Biochemist: The target is an SMI1/KNR4 family protein from Pseudomonas: MSINHRKGVTDIEISALEKDLKISLPSDYKDFLKTTNGLNVTDPDYFDIPFKKIDCGYIAFDSLFPTNDRSEVYDIESFNHEFIDELDFIESDKIAIGEDGGGNPYVLLIKKDIAGVYYWDRTHLHAENSTEADIKEVGESGDLYQIATSFNEFLTILAPYINKTKNS

The starting minibinder is: SLEQLKRAKSYFENIKNAYEEFADYVKQAEASGEDKEKLAKKLEGFYKNFQLSSKKFQKAIELALQ

Co-folded model of the target and the binder:
């Protein structure tokens, strides 16, 4: 397993992203983008982490999206333009920051009482029998399951697996 | 480039895996007499996964041809 890192972005590029999404991003997520503009897992394209809120007890992690990167299938802007309005029922500024490789995003919610990173079971394939949803769907949008209370906490959860799963 | 061809191969393997998961679910649903509303929701989920995986494969091929 390998982790692809990208050159960090500038404050100007962060401001352009915030203007495009019409939100103010948390400082820890902005610091990440300025250090590493996204990352993705290769060989294999994902790793599993323990997560007891869903049926199988694991969630996959594939990538954190880069901003403004036309060499990728999805960057932050294109993914959010296509999908984030499916969560318009949630009264928070929100941003899809990455995905599991199977069509389910990781979403950062910004409003203080619900702030954090959530696994969005958009496909309905991973939590059919779960009663642990932190934010229940409206219609068929998909339930959200909180995994971290901040972006930096999410990075801390990922760190052992990034280091552990290399060289499989 | 070779790296982009490796990405395309990986996305194709994801499409294959999505199909295999779908096929396994259909077998289970036939065996258990799955409720039609639950079946429709699961099929929609597999479709969402397949669409995204296919877009990734197509883009990887386009990048490899440049």
């Amino acid at each position: 397993m390998s982790i692809n890192h990208r050159k960090g972005v500038t404050d100007i590029e962060i401001s352009a992203l915030e203007k495009d999404l019409k939100i103010s991003l948390p400082s820890d997520y902005k610091d990440f983008l300025k250090t590493t503009n996204g990352l993705n897992v290769t060989d294999p394209d994902y790793f599993d982490i323990p997560f007891k809120k869903i049926d199988c007890g694991y969630i996959a992690f594939d990538s954190l999206f880069p901003t403004n990167d036309r060499s990728e299938v999805y960057d932050i802007e294109s993914f959010n333009h296509e999908f984030i309005d499916e969560l318009d029922f949630i009264e928070s500024d929100k941003i899809a920051i990455g995905e599991d490789g199977g069509g389910n995003p990781y979403v950062l919610l910004i409003k203080k009482d619900i702030a954090g990173v959530y696994y969005w079971d958009r496909t309905h394939l991973h939590a059919e029998n779960s009663t642990e949803a932190d934010i229940k769907e409206v219609g068929e949008s998909g339930d959200l399951y909180q995994i971290a209370t901040s972006f930096n906490e999410f990075l801390t959860i990922l760190a052992p697996y990034i280091n552990k799963t290399k060289n499989s | 480039s070779l790296e982009q061809l490796k990405r395309a191969k990986s996305y194709f393997e994801n499409i294959k895996n999505a199909y295999e998961e779908f096929a396994d679910y259909v077998k289970q649903a036939e065996a258990s007499g799955e409720d039609k509303e639950k079946l429709a929701k699961k099929l929609e989920g597999f479709y969402k996964n397949f669409q995204l995986s296919s877009k990734k494969f197509q883009k990887a091929i386009e990048l490899a041809l440049q």

Structural biologist: All structures and binding effects here are computed predictions, not experimental findings.

Biochemist: Would the S10R mutant lose its grip on the target?

Structural biologist: No, its predicted grip stays about the same. In the binder's first helix, Ser10 hydrogen-bonds to the target's Asp45. Arginine forms a salt bridge instead, perhaps an even trade, and is not kept.

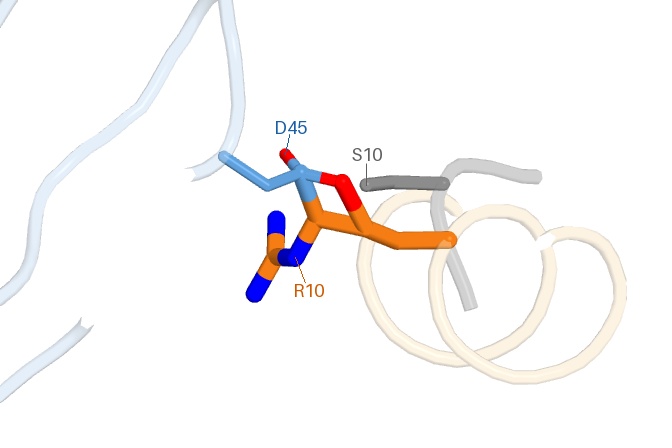
S10R beside the target's Asp45, with the old side chain gray, the new one orange and target residues blue. Dashes in these pictures mark polar contacts in a single prediction; a bond that most other predictions lack is treated as absent in the text.

Biochemist: Summarise the binding consequence of Y11K.

Structural biologist: Essentially unaltered predicted binding. The binder's Tyr11 has no lasting contact, whereas lysine pairs with the target's Asp45. Meanwhile the binder's Lys48 stops packing against the target's Arg122. The starting design remains the running best.

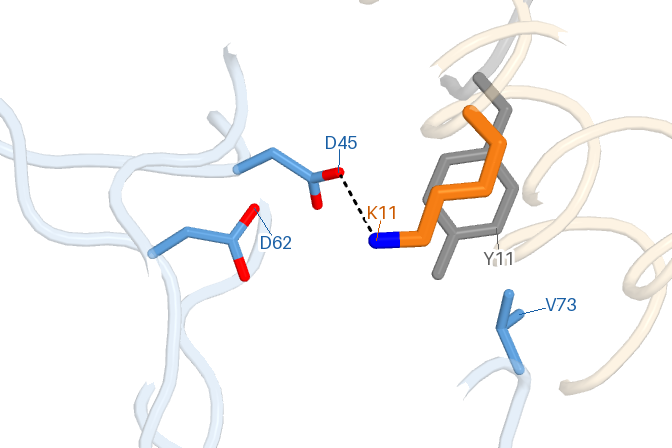
Y11K with the target's Asp45, Asp62 and Val73.

Biochemist: Up, down or flat after K48T+K56Y?

Structural biologist: Down, in the prediction, with no reliable placement of the binder. Both lysines sit in its second helix: Lys48 touches the target's Arg122 and Thr123, while Lys56 lies against Val73 and pairs with Glu99. Either loss could matter.

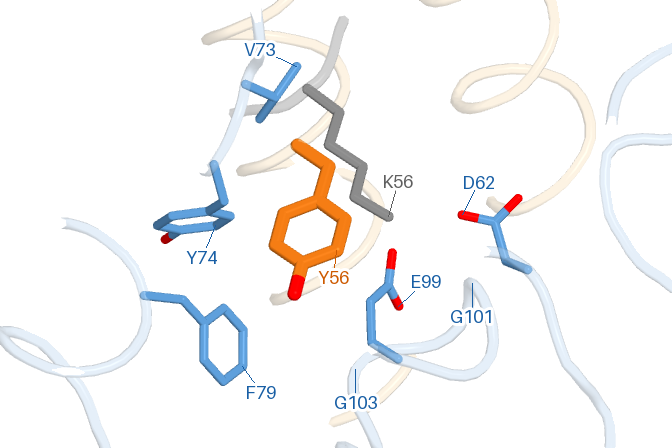
K56Y with the target's Val73, Tyr74, Glu99 and neighbours.

Biochemist: Would K56F+L63Q loosen the grip?

Structural biologist: Yes, it is predicted to loosen, and the docking becomes uncertain. Phenylalanine cannot keep the salt bridge to the target's Glu99. The binder's Leu63 only grazes the target's Ser71, so I suspect position 56, though this mutant cannot separate them.

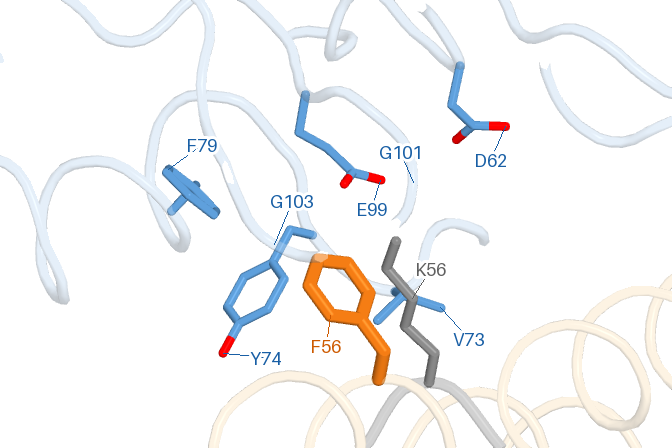
K56F with the target's Val73, Tyr74, Glu99 and neighbours.

Biochemist: What does S10R+Y11K+K56F do to binding?

Structural biologist: It reduces predicted binding and leaves no dependable pose. The first two replacements were each neutral alone, which points toward losing the binder's Lys56, although crowding positive charges together might also contribute.

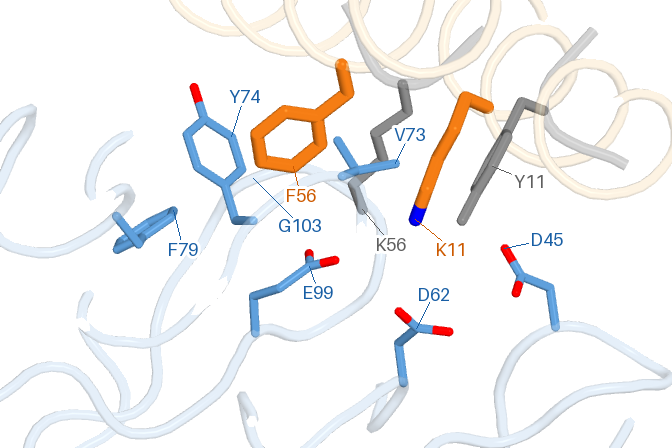
K56F and Y11K with target residues including Asp45, Val73 and Glu99.

Biochemist: Which way does R7I+S10N go?

Structural biologist: Predicted binding goes down, without a trustworthy arrangement. Isoleucine cannot reproduce the salt bridge from the binder's Arg7 to the target's Glu72, and asparagine may not preserve the hydrogen bond to Asp45.

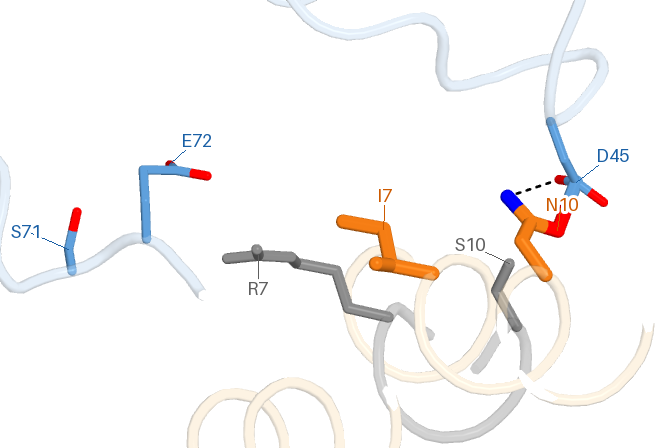
R7I and S10N with the target's Asp45, Ser71 and Glu72.

Biochemist: Would L52M lose grip?

Structural biologist: No, the modelled grip holds roughly steady. The binder's Leu52 rests against the target's Tyr74 and Gly103, and the longer methionine also reaches Phe79 and Phe83. However, the binder's Lys38 loses the target's Glu128, possibly cancelling that gain. Leucine stays.

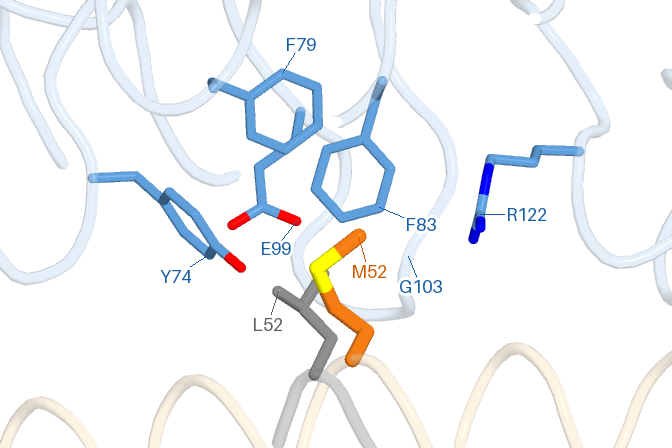
L52M with the target's Tyr74, Phe79, Phe83, Gly103 and neighbours.

Biochemist: Summarise the effect of G45N+K56R.

Structural biologist: Reduced predicted binding, with the placement unresolved. The binder's Gly45 skims the target's Thr123 and Leu125, where a side chain might not fit. Arginine preserves the charge at 56 but changes its geometry. Either could be responsible.

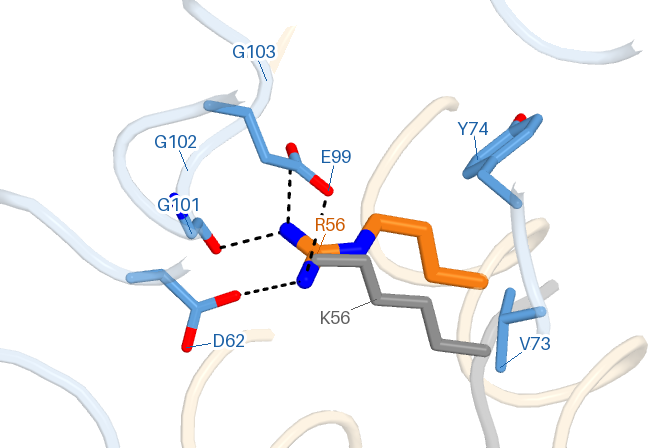
K56R with the target's Asp62, Val73, Glu99 and neighbours.

Biochemist: Up, down or flat after K38P+F46H+L63F?

Structural biologist: The prediction is down, with no convincing pose. Proline removes a salt bridge to the target's Glu128 and may distort the second helix. Histidine is less hydrophobic against the target's Leu125, and phenylalanine adds bulk near Ser71. Their shares are unknown.

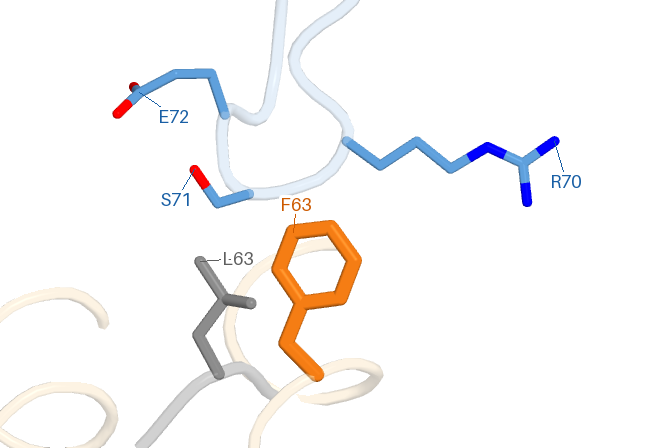
L63F with the target's Arg70, Ser71 and Glu72.

Biochemist: Would Y11K+S53R weaken the hold?

Structural biologist: No, it is predicted to tighten, making this the running best. The binder's Lys11 pairs with the target's Asp45, and Arg53 brushes Gly101 and Gly102, where serine had no stable contact. The binder's Asn14 and Lys55 gain hydrogen bonds to the target's Asp45 and Tyr74, respectively. Since Y11K alone was neutral, Arg53 seems to help, perhaps together with Lys11.

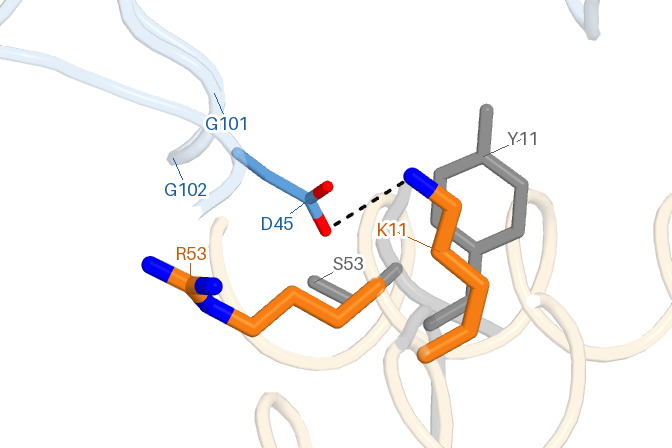
Y11K and S53R with the target's Asp45, Gly101 and Gly102.

Biochemist: What is the consequence of K41V?

Structural biologist: Enhanced predicted binding, so valine joins the running best. It keeps the packing against the target's His124 but gives up the salt bridge to Glu137. The contacts don't explain the gain.

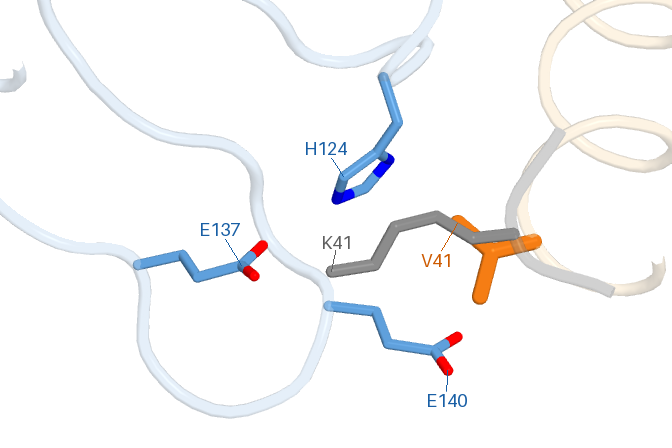
K41V with the target's His124, Glu137 and Glu140.

Biochemist: Where does binding go after K11I+N14E+Y19F?

Structural biologist: Down, as modelled. Isoleucine drops the salt bridge to the target's Asp45. Glutamate loses the hydrogen bond to that same residue and rests against the target's Tyr46. Binder position 19 has no persistent contact either way. Offering an acidic neighbourhood less positive charge is a plausible cause.

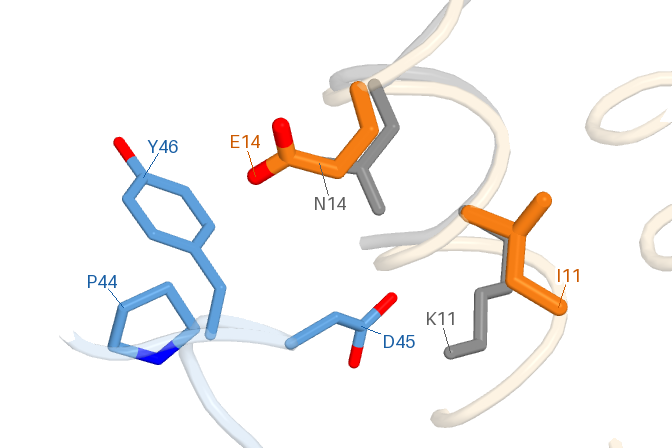
N14E and K11I with the target's Pro44, Asp45 and Tyr46.

Biochemist: Would N14H lose grip?

Structural biologist: Yes, the computed grip loosens. Like asparagine, histidine hydrogen-bonds to the target's Asp45, and it even adds packing there, so the contacts leave this decline unexplained.

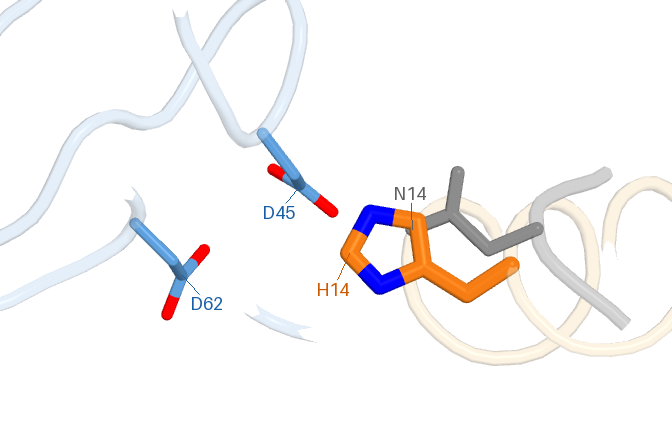
N14H with the target's Asp45 and Asp62.

Biochemist: Sum up K42A+G45A+K59I.

Structural biologist: Greatly reduced predicted binding, and the binder has no well-defined position. Its Lys42 had bonded to the target's His124 backbone and Glu128, and its Lys59 to the Arg70 backbone. Neither new side chain can do that, and alanine at 45 may crowd the target's Thr123 and Leu125.

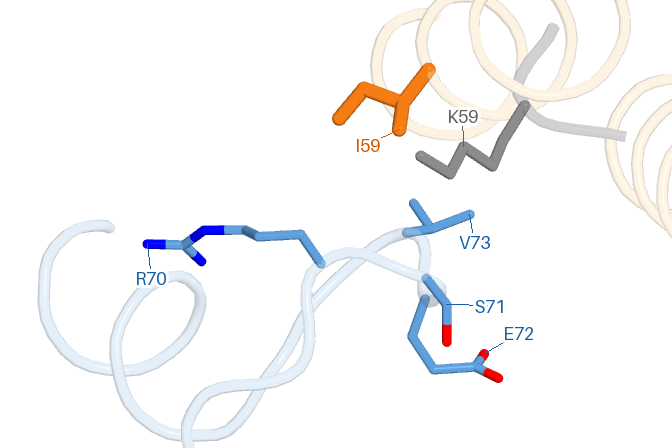
K59I with the target's Arg70, Ser71, Glu72 and Val73.

Biochemist: Up, down or flat after K56F alone?

Structural biologist: Far down, in the prediction. The binder's Lys56 pairs with the target's Asp62 and Glu99. Phenylalanine packs against Val73, Tyr74 and Glu99 but leaves those acids without that partner, which probably costs more than packing returns in this pose. The binder's Asn49 also loses its hydrogen bond to the target's Gly102 backbone.

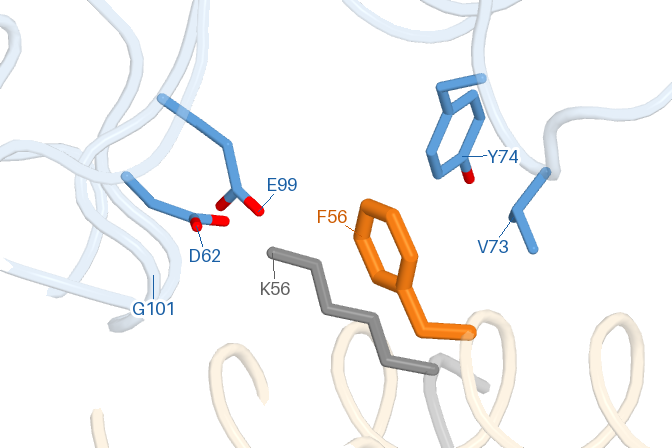
K56F with the target's Asp62, Val73, Tyr74, Glu99 and Gly101.

Biochemist: Would E44N loosen the grip?

Structural biologist: No, the expected grip is about unchanged. The binder's Glu44 sits near the target's Glu140, and asparagine removes that like-charge pairing without forming a lasting contact. The repulsion is apparently minor, and Glu44 stays.

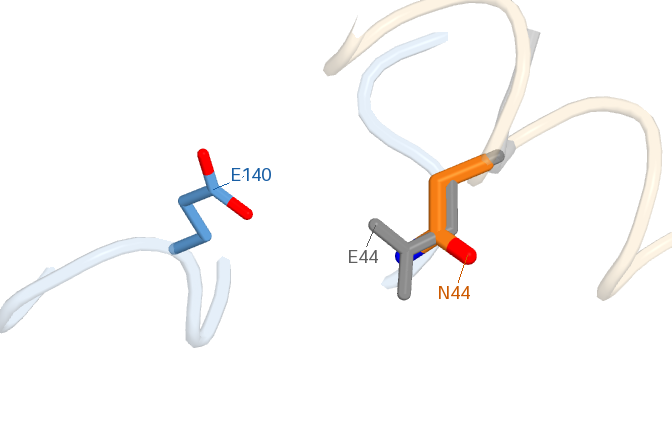
E44N beside the target's Glu140.

Biochemist: Summarise the consequence of S10R+I15A+K56F.

Structural biologist: Greatly enhanced predicted binding, and all three enter the running best. The binder shifts, putting Phe56 against the target's Val73, Tyr74, Ser78 and Phe79. Arg10 takes over the salt bridge to the target's Asp45 as the binder's Lys11 and Asn14 let go. Binder position 15 has no steady target contact before or after, though shrinking it might alter helix packing.

The acids that Lys56 served now have other partners: the target's Asp62 pairs with the binder's Arg7 and Lys11, and its Glu99 with Arg53. That may be why phenylalanine, so costly alone, suits this combination. No single replacement can take the credit.

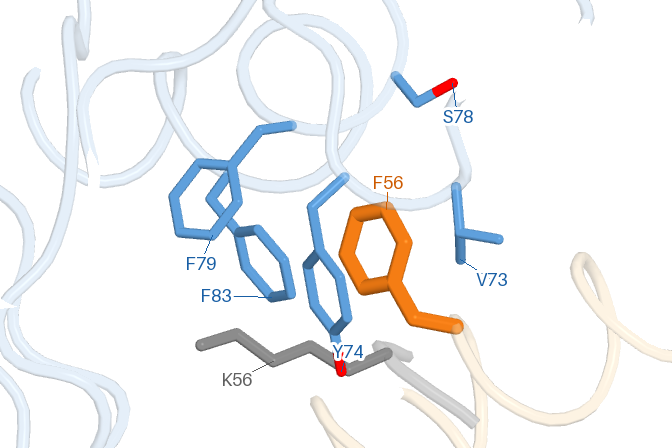
K56F, with the old binder laid onto the new pose, near the target's Val73, Tyr74, Ser78, Phe79 and Phe83.

Biochemist: Which direction after R53Q+F56V?

Structural biologist: Predicted binding falls steeply. The binder's Arg53 hydrogen-bonds to the target's Tyr74 and Gly101 backbone and pairs with Glu99, whereas glutamine merely skims Gly101 through Gly103. Valine retains the target's Val73 and Tyr74 but no longer reaches Ser78 or Phe79. Both losses probably count.

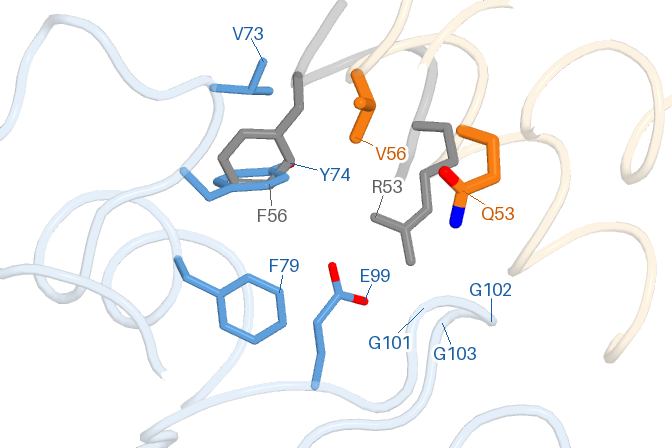
F56V and R53Q with the target's Val73, Tyr74, Phe79, Glu99 and Gly101 through Gly103.

Biochemist: Would R10N+K48E+L63R lose grip?

Structural biologist: Yes, the predicted grip loosens sharply. Asparagine abandons the target's Asp45, and glutamate loses the hydrogen bonds to the Arg122 and Glu140 backbones. Arginine at 63 gains bonds to the target's Arg70 and Glu72 backbones, but the binder's Lys59 loses its bonds to Glu72, Val73 and Asp75, perhaps through competition. None is kept.

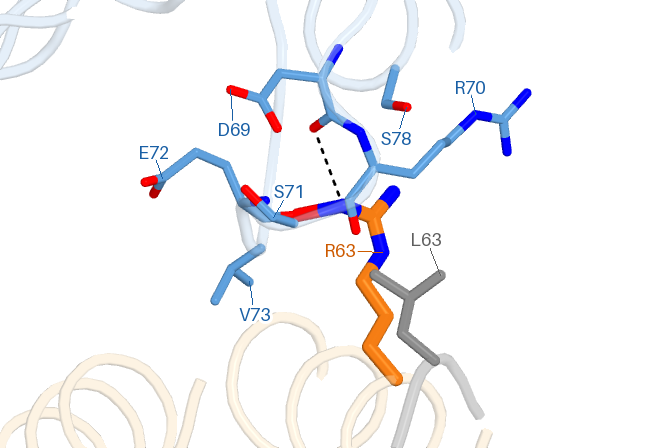
L63R with the target's Arg70, Glu72, Val73 and neighbours.

Biochemist: Which design is best overall?

Structural biologist: The one carrying S10R+Y11K+I15A+K41V+S53R+K56F, with a confidently modelled interface and far better predicted binding than the start: SLEQLKRAKRKFENAKNAYEEFADYVKQAEASGEDKEKLAVKLEGFYKNFQLRSKFFQKAIELALQ

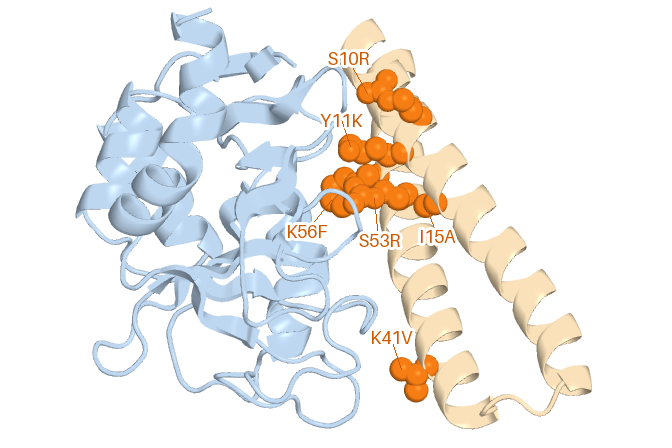
The final complex, with the target pale blue, the binder pale orange and side chains that differ from the start as orange spheres.

Biochemist: What does this target want from a binder?

Structural biologist: The predictions favor hydrophobic packing surrounded by positive side chains. The binder's Leu52 and Phe56 cover the target's patch of Val73, Tyr74, Phe79 and Phe83, while Val41 and Phe46 rest against His124 and Leu125.

Around these, the binder's Arg7, Arg10 and Lys11 serve the target's Asp45 and Asp62, and Arg53 serves Glu99. Binder lysines 38 and 42 meet the target's Glu128, Lys55 meets Glu82, and lysines 48 and 59 bond to loop backbones.

The predictions argue against removing Lys56 unless its acidic partners are otherwise satisfied. Judging from combined replacements, they also discourage shrinking both Arg53 and Phe56, enlarging Gly45, or giving up the lysines at 42, 48 and 59. An added contact alone does not guarantee better predicted binding.